The target is a ParE-like toxin from a type II ParDE toxin-antitoxin system of Algoriphagus. Its site is formed mainly by helices, together with a strand near the N-terminus, and mixes hydrophobic and charged side chains.

Target sequence: MNFEIKEEARRDLLIAFSYYEDASADLGEKFFKAIEVAFAFITKSPESYQVKRGSYREFRIRKFPFLIVYSIDSDSIVVYSVFNTWKNPNKKP

The starting design is a helical minibinder of 64 residues: MSERARRAEGERLIRERAERLGMTVAELQMALFMHPLRPDFERIRRLKAAGAPRAAVQAVIDGQ

Co-folded model of the target and the binder:
Amino acid sequence: MNFEIKEEARRDLLIAFSYYEDASADLGEKFFKAIEVAFAFITKSPESYQVKRGSYREFRIRKFPFLIVYSIDSDSIVVYSVFNTWKNPNKKP
Amino acid sequence: MSERARRAEGERLIRERAERLGMTVAELQMALFMHPLRPDFERIRRLKAAGAPRAAVQAVIDGQ
């Protein structure tokens, strides 16, 4: 089983990290570690998280309001985005 | 050597490297993705601590 992360998801992660660094000195690091844990769960049990919207699967990141959107394509896990589910779209940093 | 033997050799090498590092194969592949990402996180952190302009942080996010 291969593991790939799309550039859009990479940008999502860096944007979120930058946001949490502004919020608190340690939140950026906690977020990064939460992402590592989430990817480890997905890579160990990719089919355990059900399709929620169309053909995409969603993994909720613990303690953070983010969903990892991924799919299983052939024998590859492909992460497409990291979506903030709790932010008000009209709220600005 | 067949395609299966070549694939098996590649899988063995990845497994051996993961074992030396104390990781699973999936963890090693994830770490190889996260490898270039960690320097970007550190650069954003350092830029913010130094009071750098938002444009400098944005450049890291944009990959230059």

Every structure and every change in binding described here comes from computation, and none has been measured. Each candidate makes one or more swaps in the working design, meaning the best binder so far, and is compared with it. Swaps always refer to the binder, and target residues are identified as such.

What happens when p.Phe33Tyr in helix 2 is paired with p.Val57His in helix 3?

Result: The pair is predicted to be damaging. Phe33 rests against target Ile5 and Phe39, while Val57 only grazes target Ser18. Both swaps add polarity, but the candidate cannot be placed reliably on the target, so its contacts and the share of each swap are unknown.

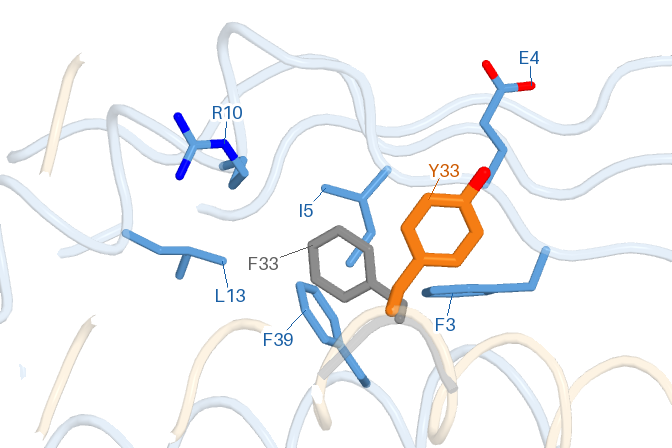
The swap p.Phe33Tyr, with the old side chain gray, the new one orange, and target Phe3, Ile5 and Phe39 among the residues in blue. Dashes in these pictures mark polar contacts in a single prediction; the description keeps to bonds found in a majority of the models.

How does the binder fare with p.Arg38Glu and p.Arg45Met, both in helix 2?

Result: This candidate is predicted to be damaging. Both arginines form salt bridges with target Glu29, and Arg45 also pairs with target Glu21. No dependable bound structure emerges, but removing positive charges and adding a negative one probably suits this acidic patch poorly.

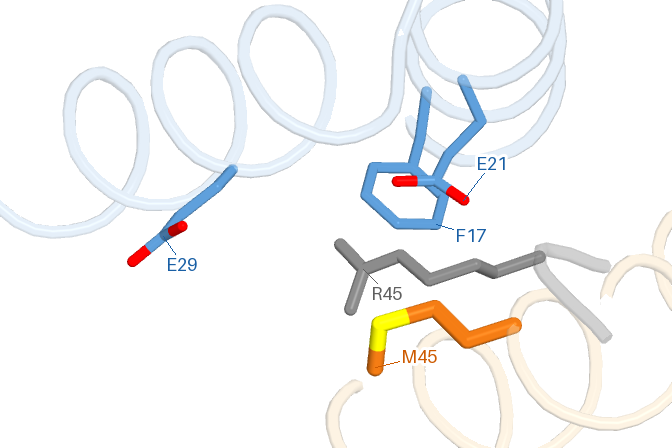
The swap p.Arg45Met beside target Phe17, Glu21 and Glu29.

What does p.Leu37Gln do in the middle of helix 2?

Result: It is predicted to be severely damaging. Leu37 lies against target Leu14 and Phe32, hydrophobic side chains that offer an amide no hydrogen-bond partner. That mismatch is a likely cause, although the new binding arrangement is too uncertain to confirm it.

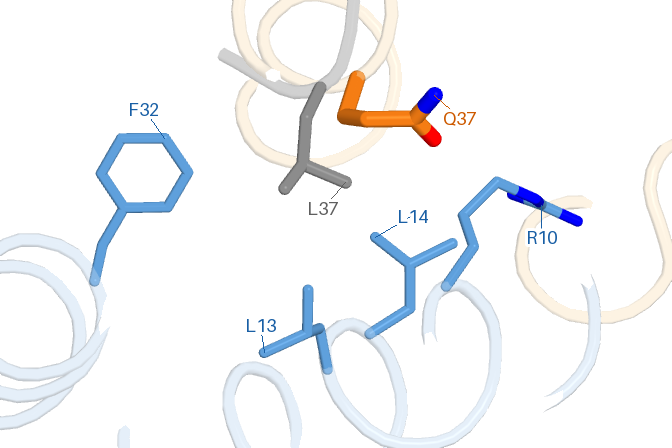
The swap p.Leu37Gln among target Arg10, Leu13, Leu14 and Phe32.

One helical turn along, what is the effect of p.Phe41Met?

Result: The swap is predicted to be advantageous, and it enters the working design. Phe41 touches target Leu14, Phe17 and Phe32; methionine keeps the aromatic partners, and elsewhere binder Gln29 gains a hydrogen bond to target Asn2. A flexible hydrophobic chain may let the helix settle more comfortably than a rigid ring does.

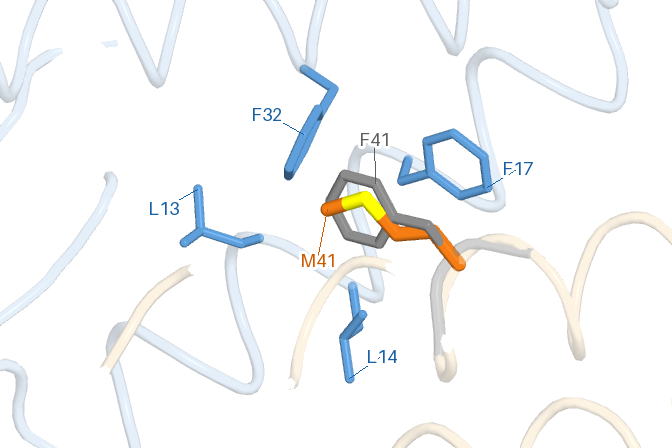
The swap p.Phe41Met with target Leu13, Leu14, Phe17 and Phe32.

Near the start of helix 2, what follows from p.Val25Gly?

Result: A damaging effect is predicted. Val25 brushes target Met1 and Asn2, and glycine only Met1. The hydrogen bond from binder Gln29 to target Asn2 disappears, as does the salt bridge from binder Asp62 to target Arg11. Valine may help position the helix despite its light contact.

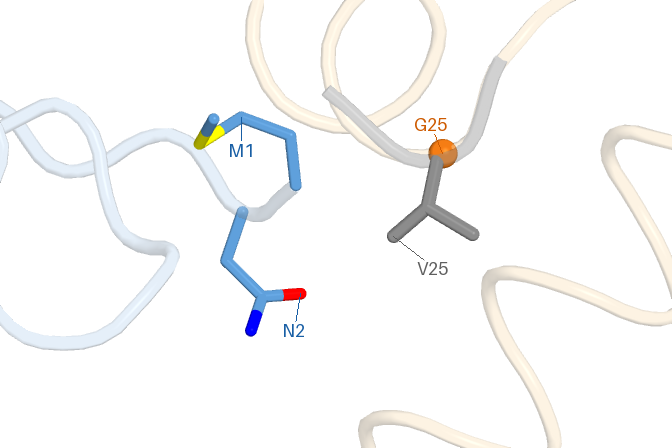
The swap p.Val25Gly near target Met1 and Asn2.

How does p.Gln29Leu, also in helix 2, affect the design?

Result: The change is predicted to be damaging. Gln29 hydrogen-bonds to target Asn2 and to the backbone of target Phe3. Leucine touches both residues, but its side chain cannot make those bonds. A new backbone hydrogen bond from binder Val60 to target Arg10 apparently fails to compensate.

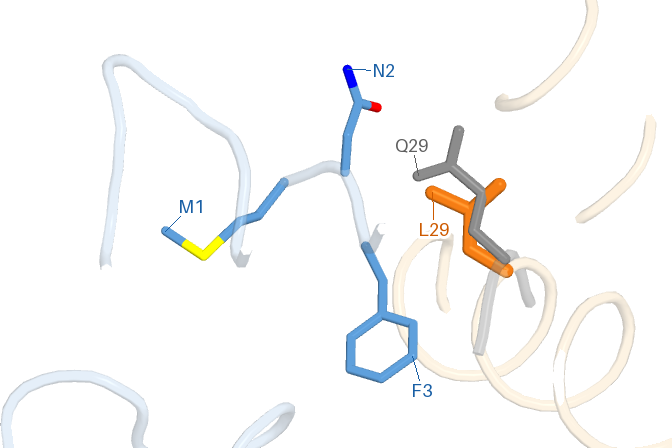
The swap p.Gln29Leu beside target Met1, Asn2 and Phe3.

What if helix 2 takes p.Gln29Ser and p.Arg38Asn?

Result: Together they are predicted to be strongly damaging. Serine keeps the hydrogen bond to target Asn2 but loses the one to the target Phe3 backbone, perhaps because it is too short. Asn38 touches target Phe32 as arginine does, though without a positive charge near the acidic patch. Either swap could account for the loss.

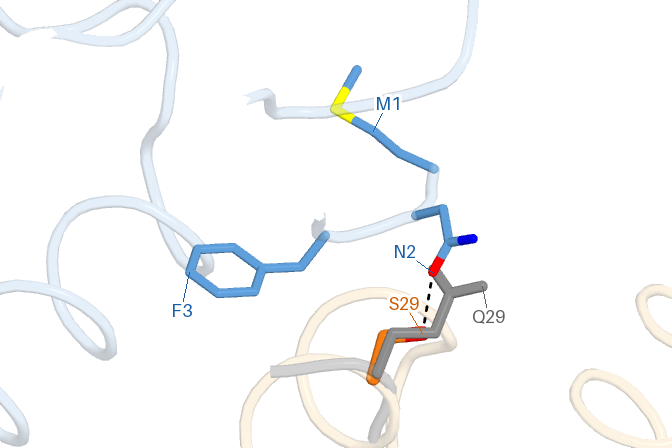
The swap p.Gln29Ser with target Met1, Asn2 and Phe3.

What comes of placing an aromatic ring in helix 2 with p.Gln29Phe?

Result: The ring is predicted to be damaging. It gives up glutamine's hydrogen bonds and lies against target Phe3, Phe39 and Thr43. The binder shifts, and its Ala26 loses a backbone hydrogen bond to target Met1. The new packing seems a poor substitute for polar anchoring along the strand.

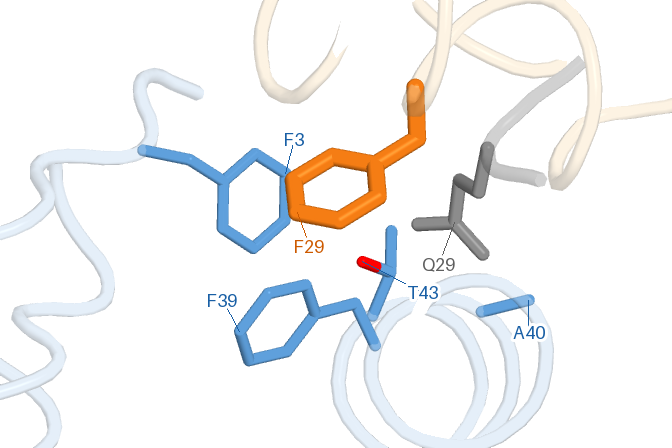
The swap p.Gln29Phe near target Phe3, Phe39 and Thr43, with the old binder overlaid on the new pose.

How does the start of helix 2 respond to p.Val25Glu?

Result: This swap is predicted to be damaging. Glutamate skims target Met1, loses valine's faint contact with target Asn2 and finds no salt bridge. Such small differences do not clearly explain the outcome.

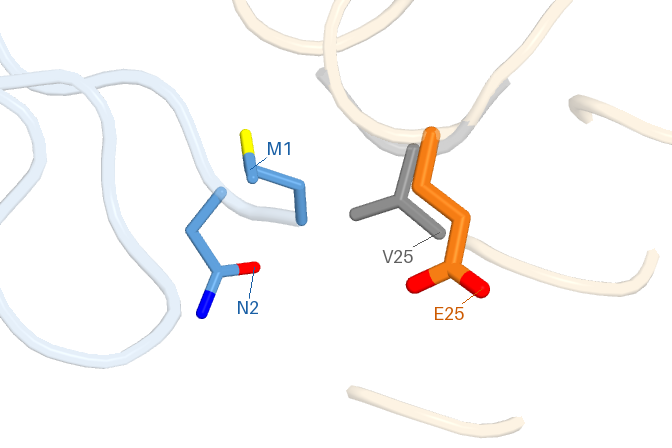
The swap p.Val25Glu next to target Met1 and Asn2.

What happens when p.Phe33Asn replaces a ring in helix 2 with a small amide?

Result: The swap is predicted to be tolerated, with essentially no change, so the working design keeps Phe33. Like the ring, asparagine touches target Ile5. It also meets target Glu4 and hydrogen-bonds to the backbone of target Phe3 and Ile5. Bonding to the strand plausibly offsets the smaller hydrophobic surface.

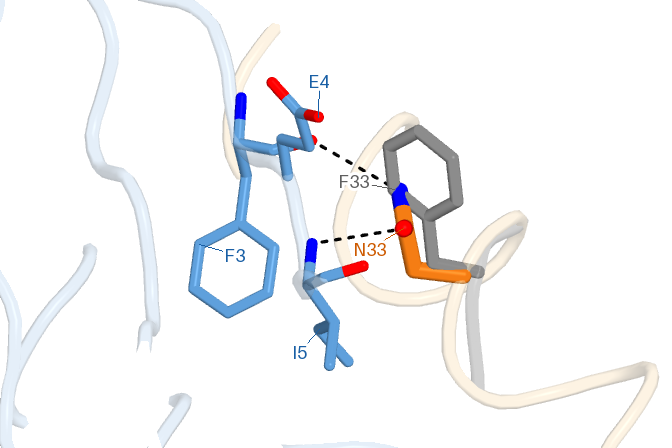
The swap p.Phe33Asn alongside target Phe3, Glu4 and Ile5.

In helix 3, what do p.Gln58Phe and p.Asp62Ala do together?

Result: The combination is predicted to be damaging. Gln58 has only a glancing contact with target Arg11, and phenylalanine finds no lasting partner. Alanine gives up Asp62's salt bridge to target Arg11 and merely grazes target Arg10. The lost charge pair is a plausible cause, but neither swap is tested alone.

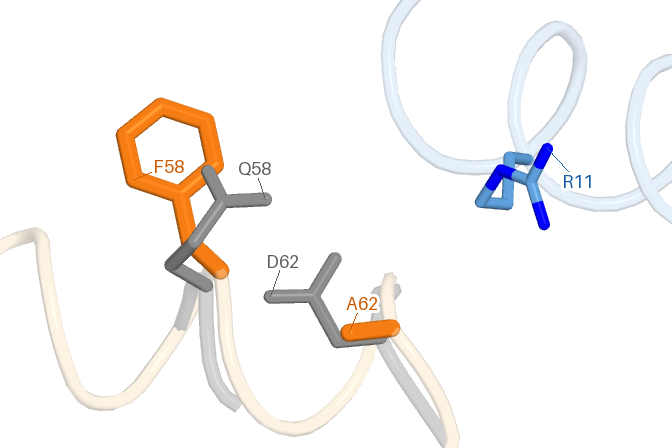
The swaps p.Asp62Ala and p.Gln58Phe around target Arg11.

What about p.Met34Asn in helix 2 with p.Ile61Val in helix 3?

Result: The prediction is that they are damaging. Met34 sits against target Phe32 and Phe39, whereas asparagine holds no stable contact. Valine keeps Ile61's contact with target Ile15 but trades target Leu14 for Arg11. The binder moves and loses its hydrogen bonds to target Met1 and Asn2. Reduced hydrophobic packing at either position may be responsible.

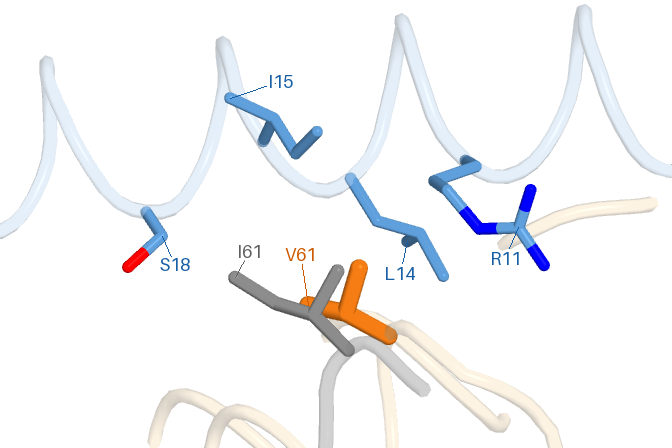
The swap p.Ile61Val among target Arg11, Leu14, Ile15 and Ser18.

How does a change of branching in helix 3, p.Ile61Leu, turn out?

Result: It is predicted to be damaging. Both isomers lie against target Leu14 and Ile15, although binder Lys48 loses its packing against target Glu21. Side-chain shape may matter here, but the local contacts leave the reason open.

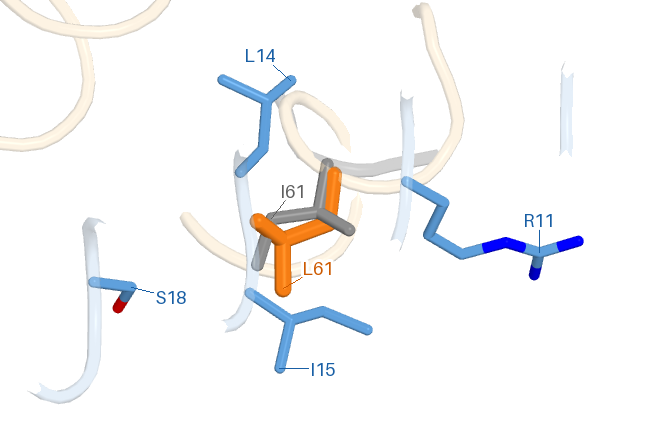
The swap p.Ile61Leu facing target Arg11, Leu14, Ile15 and Ser18.

At opposite ends of helix 2, what is the effect of p.Ala26Arg and p.Lys48Ser?

Result: These swaps are predicted to be damaging. Ala26 touches target Thr43 and bonds through its backbone to target Met1; arginine instead sits near the like charge of target Lys44. Lys48 contacts target Ser18 and Glu21 and forms a salt bridge with target Asp22, where serine offers only a hydrogen bond. Binder Gln29 also loses its hold on the strand. Both repulsion and lost attraction could contribute.

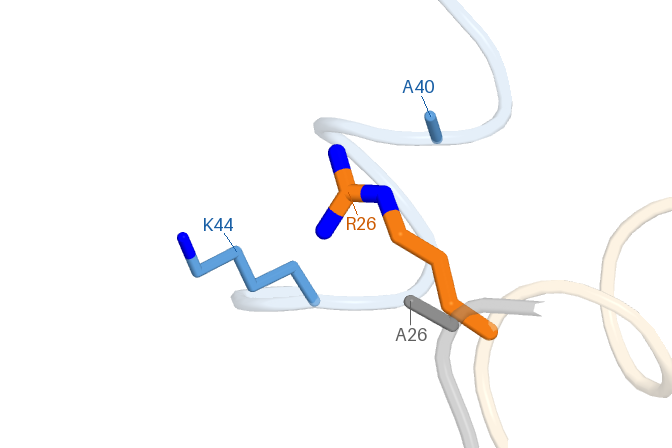
The swap p.Ala26Arg near target Ala40 and Lys44, with the old binder overlaid on the new pose.

What does p.Met41Trp bring to helix 2?

Result: Tryptophan is predicted to be damaging. It keeps methionine's contacts with target Phe17 and Phe32 and extends to target Glu21, Gly28 and Glu29. However, binder Ile44 loses its packing against target Phe17 and Ser18, and binder Lys48 against target Ser18. The bulky ring probably gains its contacts at its neighbours' expense.

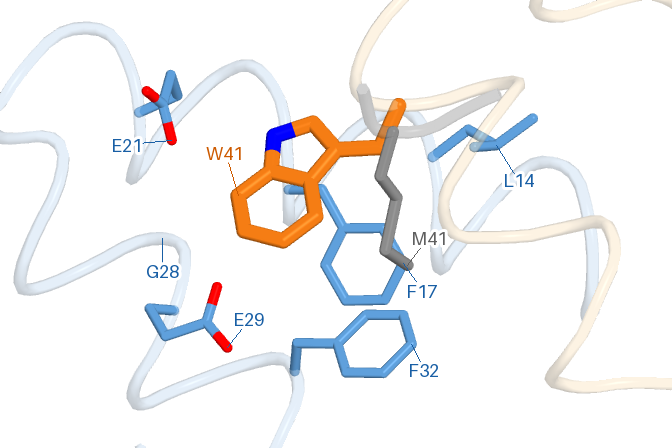
The swap p.Met41Trp with target Phe17, Glu21, Glu29 and Phe32.

How does the design fare with p.Leu37Ala in helix 2?

Result: Shortening this side chain is predicted to be damaging. Leu37 nestles against target Arg10, Leu14 and Phe32, while alanine scarcely reaches target Leu13 and Leu14. The binder shifts and loses its hydrogen bonds to target Met1 and Asn2. Taken with the glutamine candidate, this suggests that the position needs both bulk and hydrophobicity.

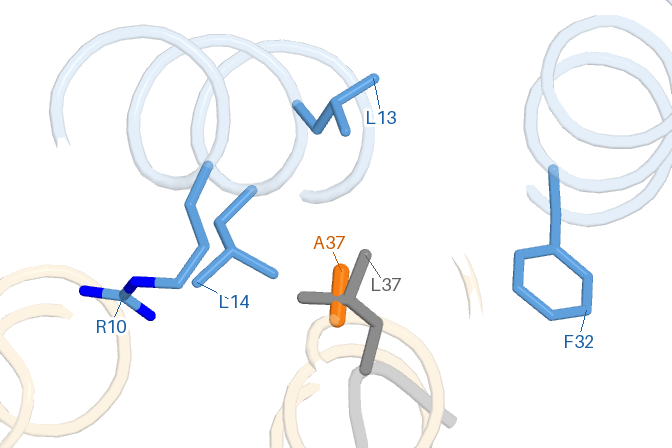
The swap p.Leu37Ala among target Arg10, Leu13, Leu14 and Phe32.

What happens when helix 2 receives p.Ala26Pro and p.Pro39Arg?

Result: The pair is predicted to be strongly advantageous, and both swaps join the working design. Pro26 keeps alanine's contact with target Thr43 and rests against target Met1 in place of the backbone hydrogen bond. Position 39 has no persistent target contact before or after. Binder Phe33 gains target Phe39 and binder Met34 gains target Ile35, while binder Leu37 loses target Arg10. Proline often suits the start of a helix and disrupts its middle, so either swap may improve the helix, but their effects cannot be separated.

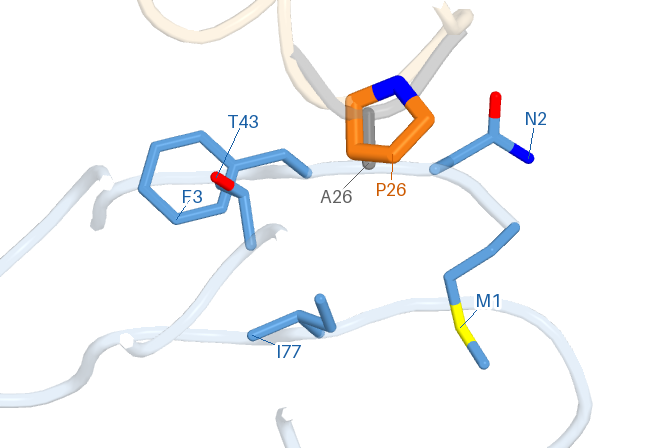
The swap p.Ala26Pro beside target Met1, Asn2, Phe3 and Thr43.

What follows from p.Ala8Glu in helix 1 together with p.Val25Thr in helix 2?

Result: This candidate is predicted to be tolerated but neutral, and the working design stays as it is. Neither residue at position 8 engages the target steadily. Threonine brushes target Met1 and Asn2 just as valine does, perhaps because it shares the branched shape that glycine and glutamate lack.

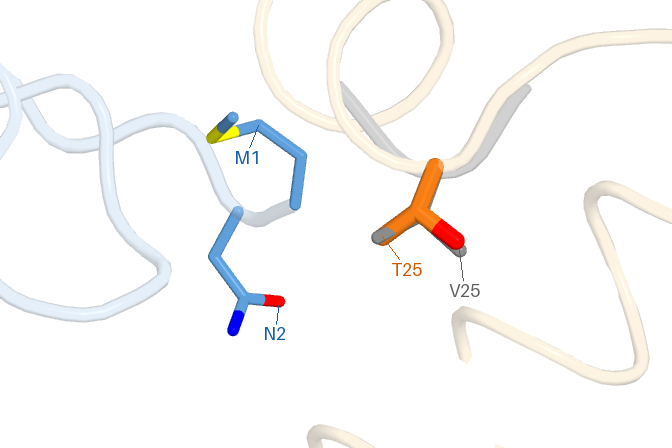
The swap p.Val25Thr near target Met1 and Asn2.

The best design overall carries p.Ala26Pro, p.Pro39Arg and p.Phe41Met, which together are predicted to be strongly advantageous over the start: MSERARRAEGERLIRERAERLGMTVPELQMALFMHPLRRDMERIRRLKAAGAPRAAVQAVIDGQ

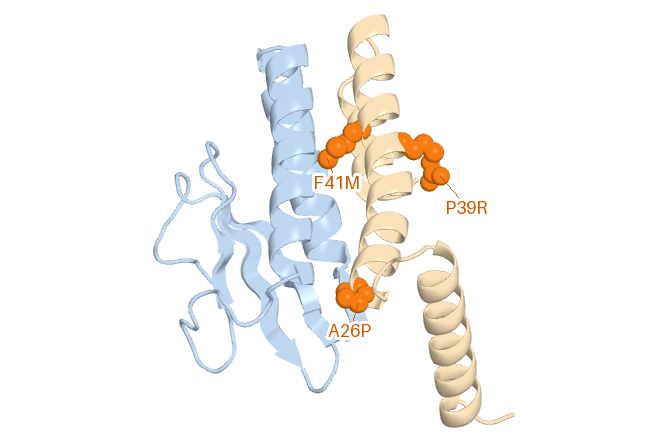
The final complex, with the target pale blue, the binder pale orange and the side chains that differ from the start as orange spheres.

For this target, the predictions favor a hydrophobic helical face with polar anchors around it. Binder Met30, Phe33, Met34, Leu37, Met41 and Ile44 cover the surface around target Leu14, Phe17, Phe32 and Phe39, with binder Ile61 packing in from helix 3. Among the residues tried, leucine is preferred at 37, flexible methionine at 41 and isoleucine at 61, while 33 accepts either phenylalanine or an asparagine that bonds to the strand. Near the target's N-terminus, the predictions favor a small branched residue at 25 and a glutamine at 29 that reaches the target backbone. Proline at 26 is favored in combination with arginine replacing the proline at 39.

The modelled charges are complementary: binder Arg38, Arg45 and Lys48 meet the acidic patch of target Glu21, Asp22 and Glu29, and binder Asp40 and Asp62 meet target Arg10 and Arg11, although the swaps that remove such charges all come in pairs. The predictions disfavor a small or polar residue at 37, a bulky ring at 41, a hydrophobic residue at 29, and combinations that break salt bridges or bring like charges together.